Reading a minibinder interface, change by change

An exposed tyrosine marks this site on a protostome 3-hydroxyacyl-CoA dehydrogenase, its ring lying against the first helix of an 83-residue minibinder. The binder's second helix crosses a neighbouring nonpolar patch edged with charges. All structures and shifts in binding described here are predictions, not measurements.

Target sequence: MIFSDTPGFIVNRLLVPYLLEAVRMIERGDATAEDIDTAMKLGAGYPMGPIELLDYVGLDTSKYIVDGWKKRYPNEPSFKTSELLNKIVSEGKLGKKTGAGFYNYKK

Starting binder: GLSNLSKAERRKERKKEIKFFRKFIKEAKKKIKKYRKRLASGEASGSGSEDEQDATKEAKATILLLPMAKFELKFLLAEEAAD

The predicted pose of the binder on its target:
Amino acid sequence: MIFSDTPGFIVNRLLVPYLLEAVRMIERGDATAEDIDTAMKLGAGYPMGPIELLDYVGLDTSKYIVDGWKKRYPNEPSFKTSELLNKIVSEGKLGKKTGAGFYNYKK
Amino acid sequence: GLSNLSKAERRKERKKEIKFFRKFIKEAKKKIKKYRKRLASGEASGSGSEDEQDATKEAKATILLLPMAKFELKFLLAEEAAD
């Protein structure tokens, strides 16, 4: 079922695959979190890079959202989950609010 | 890892997800309201302290993800009603 009428659905449908691919790039060793965020901000004009965005919103929230999309579209490669994200969350590193996520922050 | 949860386990987990998203949305609205108040007063000029810059980044991230969280809650409530 497609919820094409809501701006929230449209944004999520595009943004979730984007965020997951950024995480998968780190997982594969394609680039660092810093390089990805810098490239998107400077190269594509994003106000905030994807990894910084995940850390500031909270990785527990992010994981619930991406897992929900994977459940609804289990055979869609763009929603493939990331073991790196799962691992960071299981370690209690939930982002800025906990002092660590993909990045390390001051107390 | 994805595992096959029993029907009872899925219902219990869904209730936790609903509670989580309700709390997230309530807190997000407060953060966004605080940020908008700072903008209206002229205090969020973008050259503030490190703490103010962090709060601005958090608000912007929250504004982007609030529709995502609302969509998830809507879907979870529909699943609960159908169950």

Every change is made to the binder. Each step is judged against the running best, initially the starting design, and its changes are kept only if it outperforms that design.

Step 1. What does A69Q + E72L + E79Y do? In the second helix, A69 grazes target I65, and E79 pairs with target K71. E72 rests on the target's I65, hydrogen-bonds to its W69 and forms a salt bridge with its R72.

Result: The variant underperforms badly in silico, with no reliable placement on the target. Removing both acids may cost important charge pairing, but no single change can be blamed.

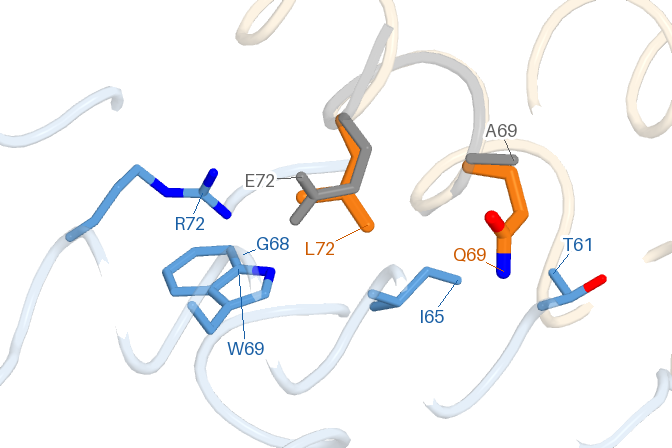
E72L and A69Q, overlaid on the earlier pose near target I65, W69 and R72, with old side chains gray, new ones orange and target residues blue. Throughout, dashed lines are the polar contacts of just the one model drawn; the description keeps to bonds found in a majority of the models.

Step 2. How does E58Q + E79K fare? E58 brushes target Y56, while E79 bridges to target K71.

Result: It ties in silico. Q58 and binder D54 settle against target Y56, and K79 finds no lasting partner. The bridge to K71 seems dispensable, unless the added packing offsets its loss.

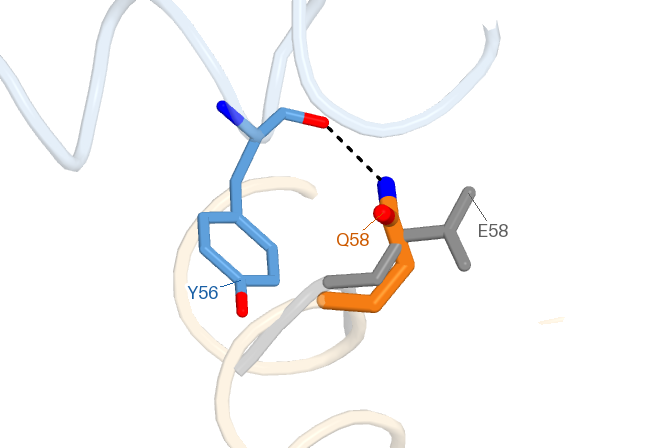
E58Q beside target Y56.

Step 3. What happens with M68W? This second-helix methionine lies against target N12, L15 and I65.

Result: Tryptophan underperforms in silico. It reaches target Y64 and W69 but leaves L15. Binder F71 and E72 both lose W69, suggesting that the bulky ring disrupts its neighbours.

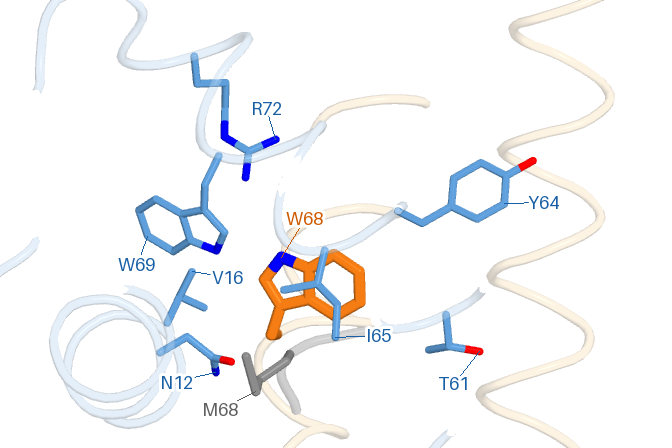
M68W among target N12, Y64, I65 and W69.

Step 4. How about L64A, at a leucine that rests on target L15 and L53?

Result: The two designs perform alike in silico. Alanine only skims target V11 and L53, so the leucine's packing apparently contributes little.

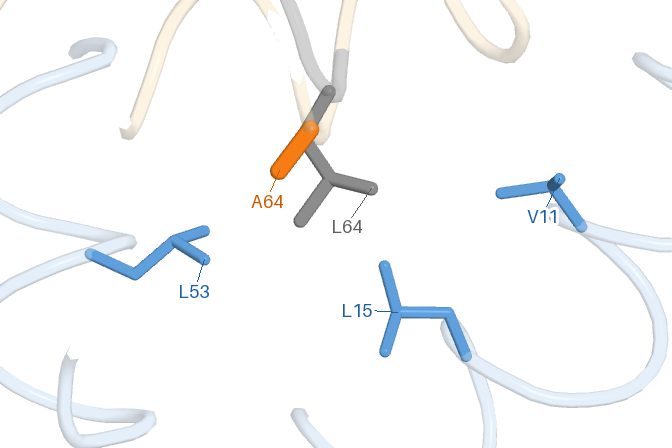
L64A near target V11, L15 and L53.

Step 5. What follows from F20Y + D54G + E58Q? First-helix F20 lies on target D60, T61 and Y64. D54 hydrogen-bonds to target Y56 and pairs with target K96, and E58 grazes Y56.

Result: In silico, the combination underperforms. Y20 hydrogen-bonds to target D60 and T61, and Q58 to the backbone of Y56, but G54 gives up the aspartate's bonds. That loss, glycine's tendency to loosen helices or the larger ring could be responsible.

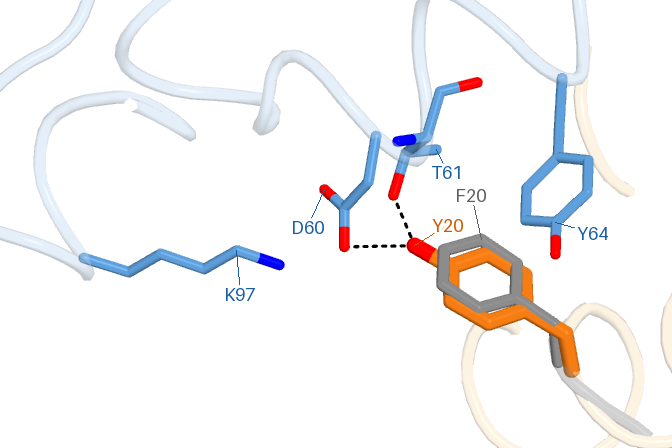
F20Y with target D60, T61, Y64 and K97.

Step 6. What does F20M do alone, where the ring meets target D60, T61 and Y64?

Result: This variant underperforms in silico. Methionine retains T61 and Y64 but misses D60. A flexible chain probably covers this surface less well than a flat ring.

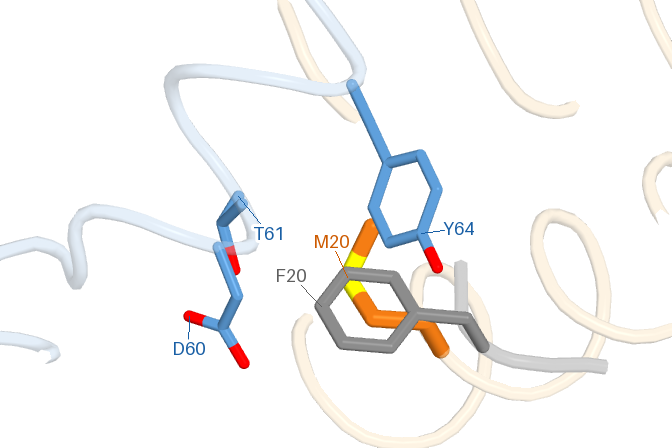
F20M facing target D60, T61 and Y64.

Step 7. What does F20H do against the same target residues?

Result: Histidine outperforms phenylalanine in silico and enters the running best. It keeps the packing on D60, T61 and Y64 and adds a hydrogen bond to T61. A compact polar ring plausibly suits this partly polar surface.

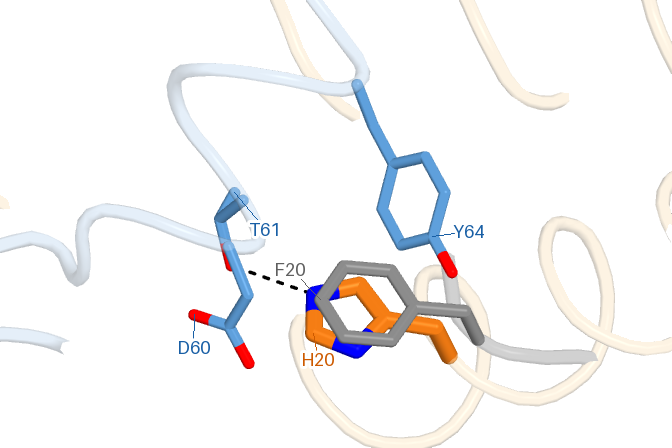
F20H facing target D60, T61 and Y64.

Step 8. How does L65E + E72D fare? L65 sits on target L53 and V57, while E72 engages target I65, W69 and R72.

Result: It underperforms by a wide margin in silico, and its binding position is uncertain. Burying an acid against nonpolar residues is likely costly, and the shorter aspartate may not reach the glutamate's partners.

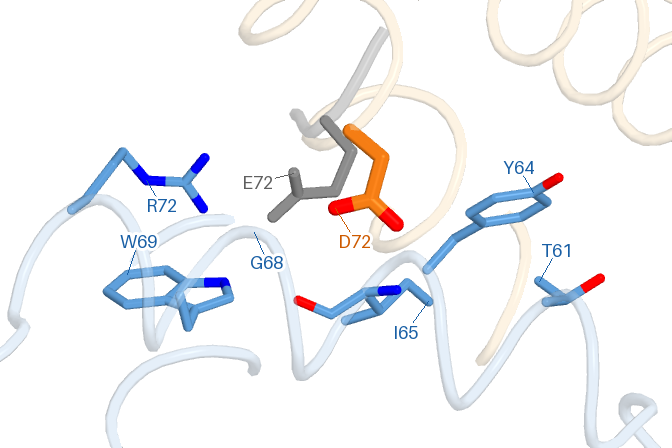
E72D, overlaid on the earlier pose near target I65, W69 and R72.

Step 9. What comes of K57D + E72K? K57 lies along target M48 and Y56 and pairs with target E52, while E72 pairs with target R72.

Result: The pair underperforms severely in silico, yielding no trustworthy complex. Each reversal would put like charges together, so either could be the cause.

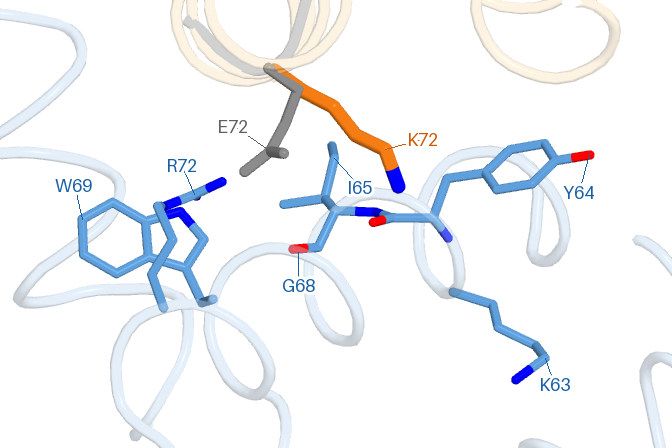
E72K, overlaid on the earlier pose near target W69 and R72.

Step 10. What is the effect of F24E + F75H? First-helix F24 covers target V57 and T61, and second-helix F75 leans on target R72.

Result: The variant outperforms the running best in silico and replaces it. H75 stays on R72, and binder K74 gains a hydrogen bond to target S4. Yet E24 only brushes target T61 and K97, and binder H20 loses packing on D60 and T61. The contacts do not clearly explain the gain.

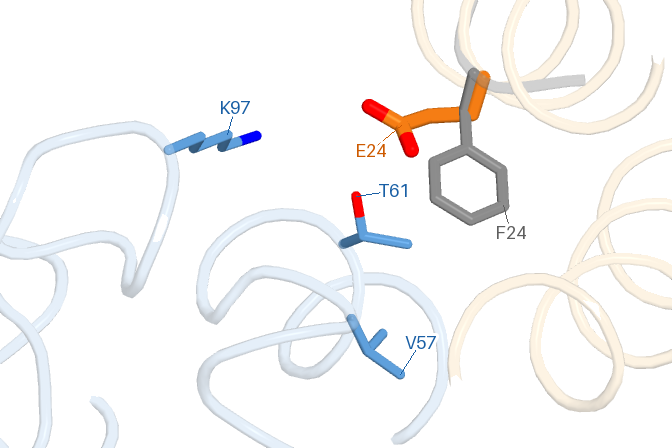
F24E near target V57, T61 and K97.

Step 11. What about E24F + G48M + M68A? E24 skims target T61 and K97, and loop residue G48 has no regular partner. M68 contacts target V11, N12, L15 and I65.

Result: Together they outperform in silico, and all are kept. F24 again covers target V57 and T61, and binder H20 regains its packing. A68 touches target N12 and I65, its backbone hydrogen-bonding to N12, while the binder's new M48 stays unengaged. The restored ring or a closer fit at 68 may help, but neither is tested alone.

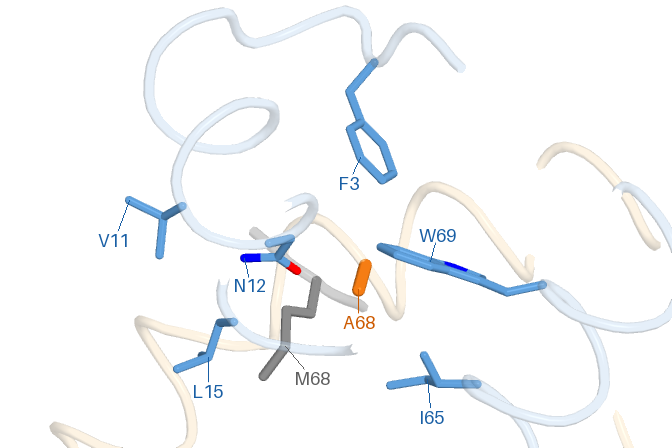
M68A among target V11, N12, L15 and I65.

Step 12. How does T62I + F71D do? In the second helix, T62 grazes target V57, and F71 rests on target M1 and F3.

Result: In silico this outperforms the running best and takes its place. I62 remains marginal, and D71 retains only F3. Binder D54 and A61 lose packing on target Y56, and A68 loses its backbone bond, so the contacts leave the improvement unexplained.

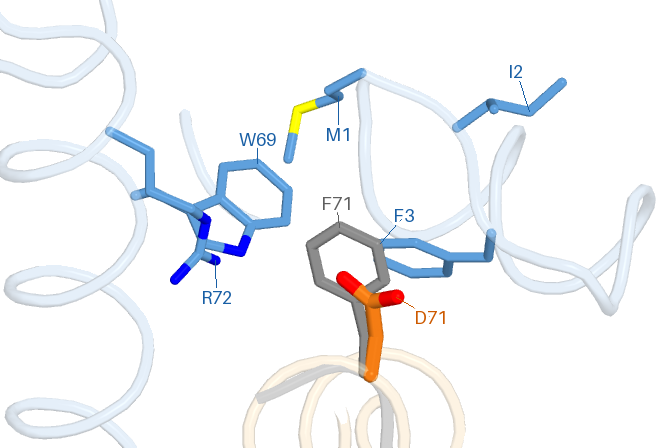
F71D near target M1, F3 and R72.

Step 13. What does A44V + D71E + H75F do? Loop residue A44 makes no lasting contact, D71 touches target F3, and H75 touches target R72.

Result: Performance in silico is about level. Each new residue keeps its predecessor's contacts, or lack of them, suggesting some latitude at these positions.

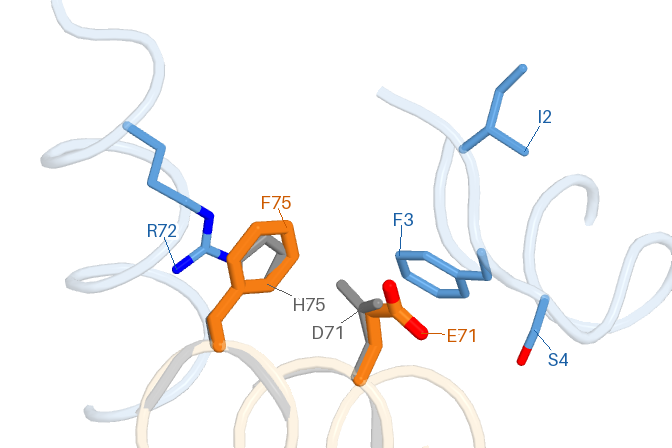
D71E and H75F near target F3 and R72.

Step 14. What happens with A61L, where the second helix meets target M48 and L53?

Result: Leucine underperforms sharply in silico. It touches the same partners, but binder K57 loses target Y56, while binder E58 gains Y56 and L64 gains target V11. The extra bulk probably shifts a closely fitted helix.

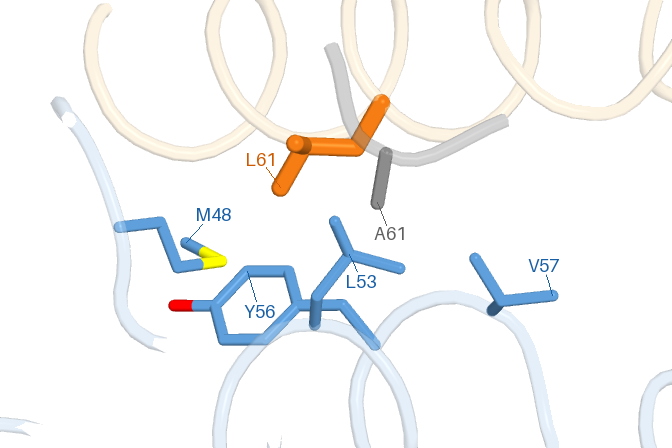
A61L among target M48, L53, Y56 and V57.

Step 15. How does D54Y fare? D54 hydrogen-bonds to target Y56 and both touches and pairs with target K96.

Result: It matches the running best in silico and is not kept. Tyrosine lies against both residues, so its packing may compensate for the lost polar bonds.

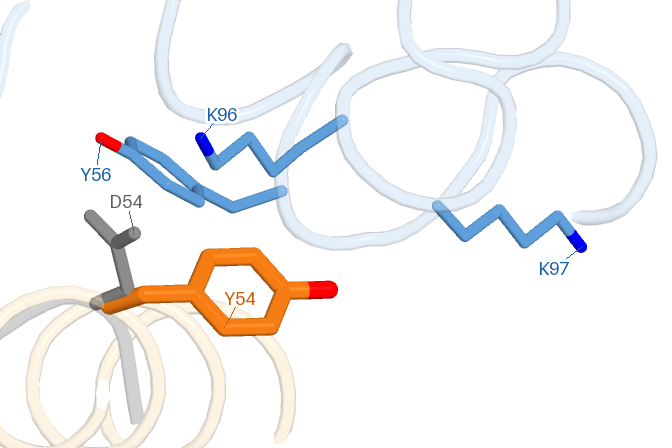
D54Y beside target Y56 and K96.

Step 16. What follows from E58K + P67N? E58 brushes target Y56, and second-helix P67 nestles against target F3 and G8.

Result: The variant greatly underperforms in silico. K58 reaches Y56 but approaches the like-charged target K96, and binder D54 loses its bonds to both. N67 leaves F3 and G8, merely grazing target N12. Repulsion and lost packing are both plausible causes.

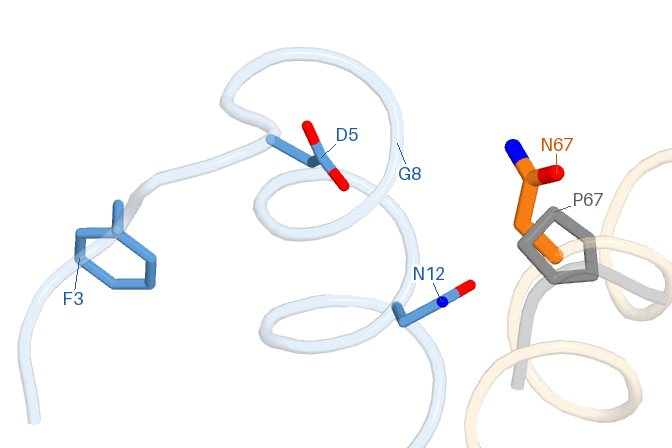
P67N near target F3, G8 and N12.

The overall best comes from step 12 and carries F20H + G48M + T62I + M68A + F71D + F75H. It far outperforms the start in silico, with a confidently predicted interface.

Final binder: GLSNLSKAERRKERKKEIKHFRKFIKEAKKKIKKYRKRLASGEASGSMSEDEQDATKEAKAIILLLPAAKDELKHLLAEEAAD

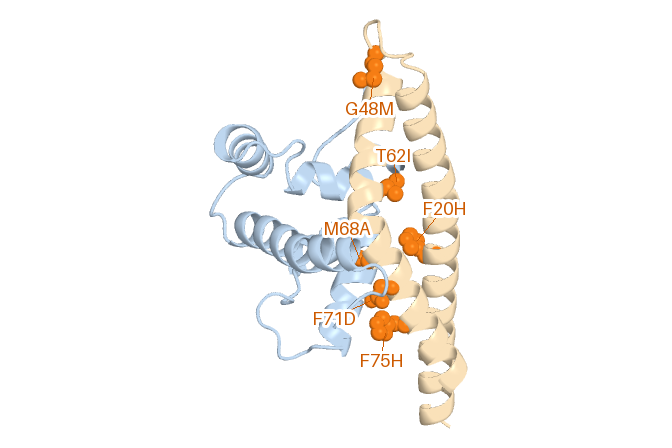
The whole final complex, with the target pale blue, the binder pale orange and side chains that differ from the start as orange spheres.

The predictions favor rings on the first helix, over target V57, T61 and Y64. Histidine at binder position 20 is the best-supported gain, and methionine there is a loss. Binder F21 and F24 complete this patch, though F21 is untested and an acid at 24 appears in one improved design.

On the second helix, they favor small residues at binder positions 61 and 68, facing target M48 and L53, and N12 and I65, respectively. Avoid leucine at 61 and tryptophan at 68. Binder L65 on target V57, P67 on target F3 and G8, K57 along target Y56, and E72 opposite target R72 look worth keeping, although each is changed only in combination. Binder positions 54, 64, 71, 75 and 79 appear more forgiving. The modelled interface also argues against an acid at 65 and against like charges facing target E52, R72 or K96.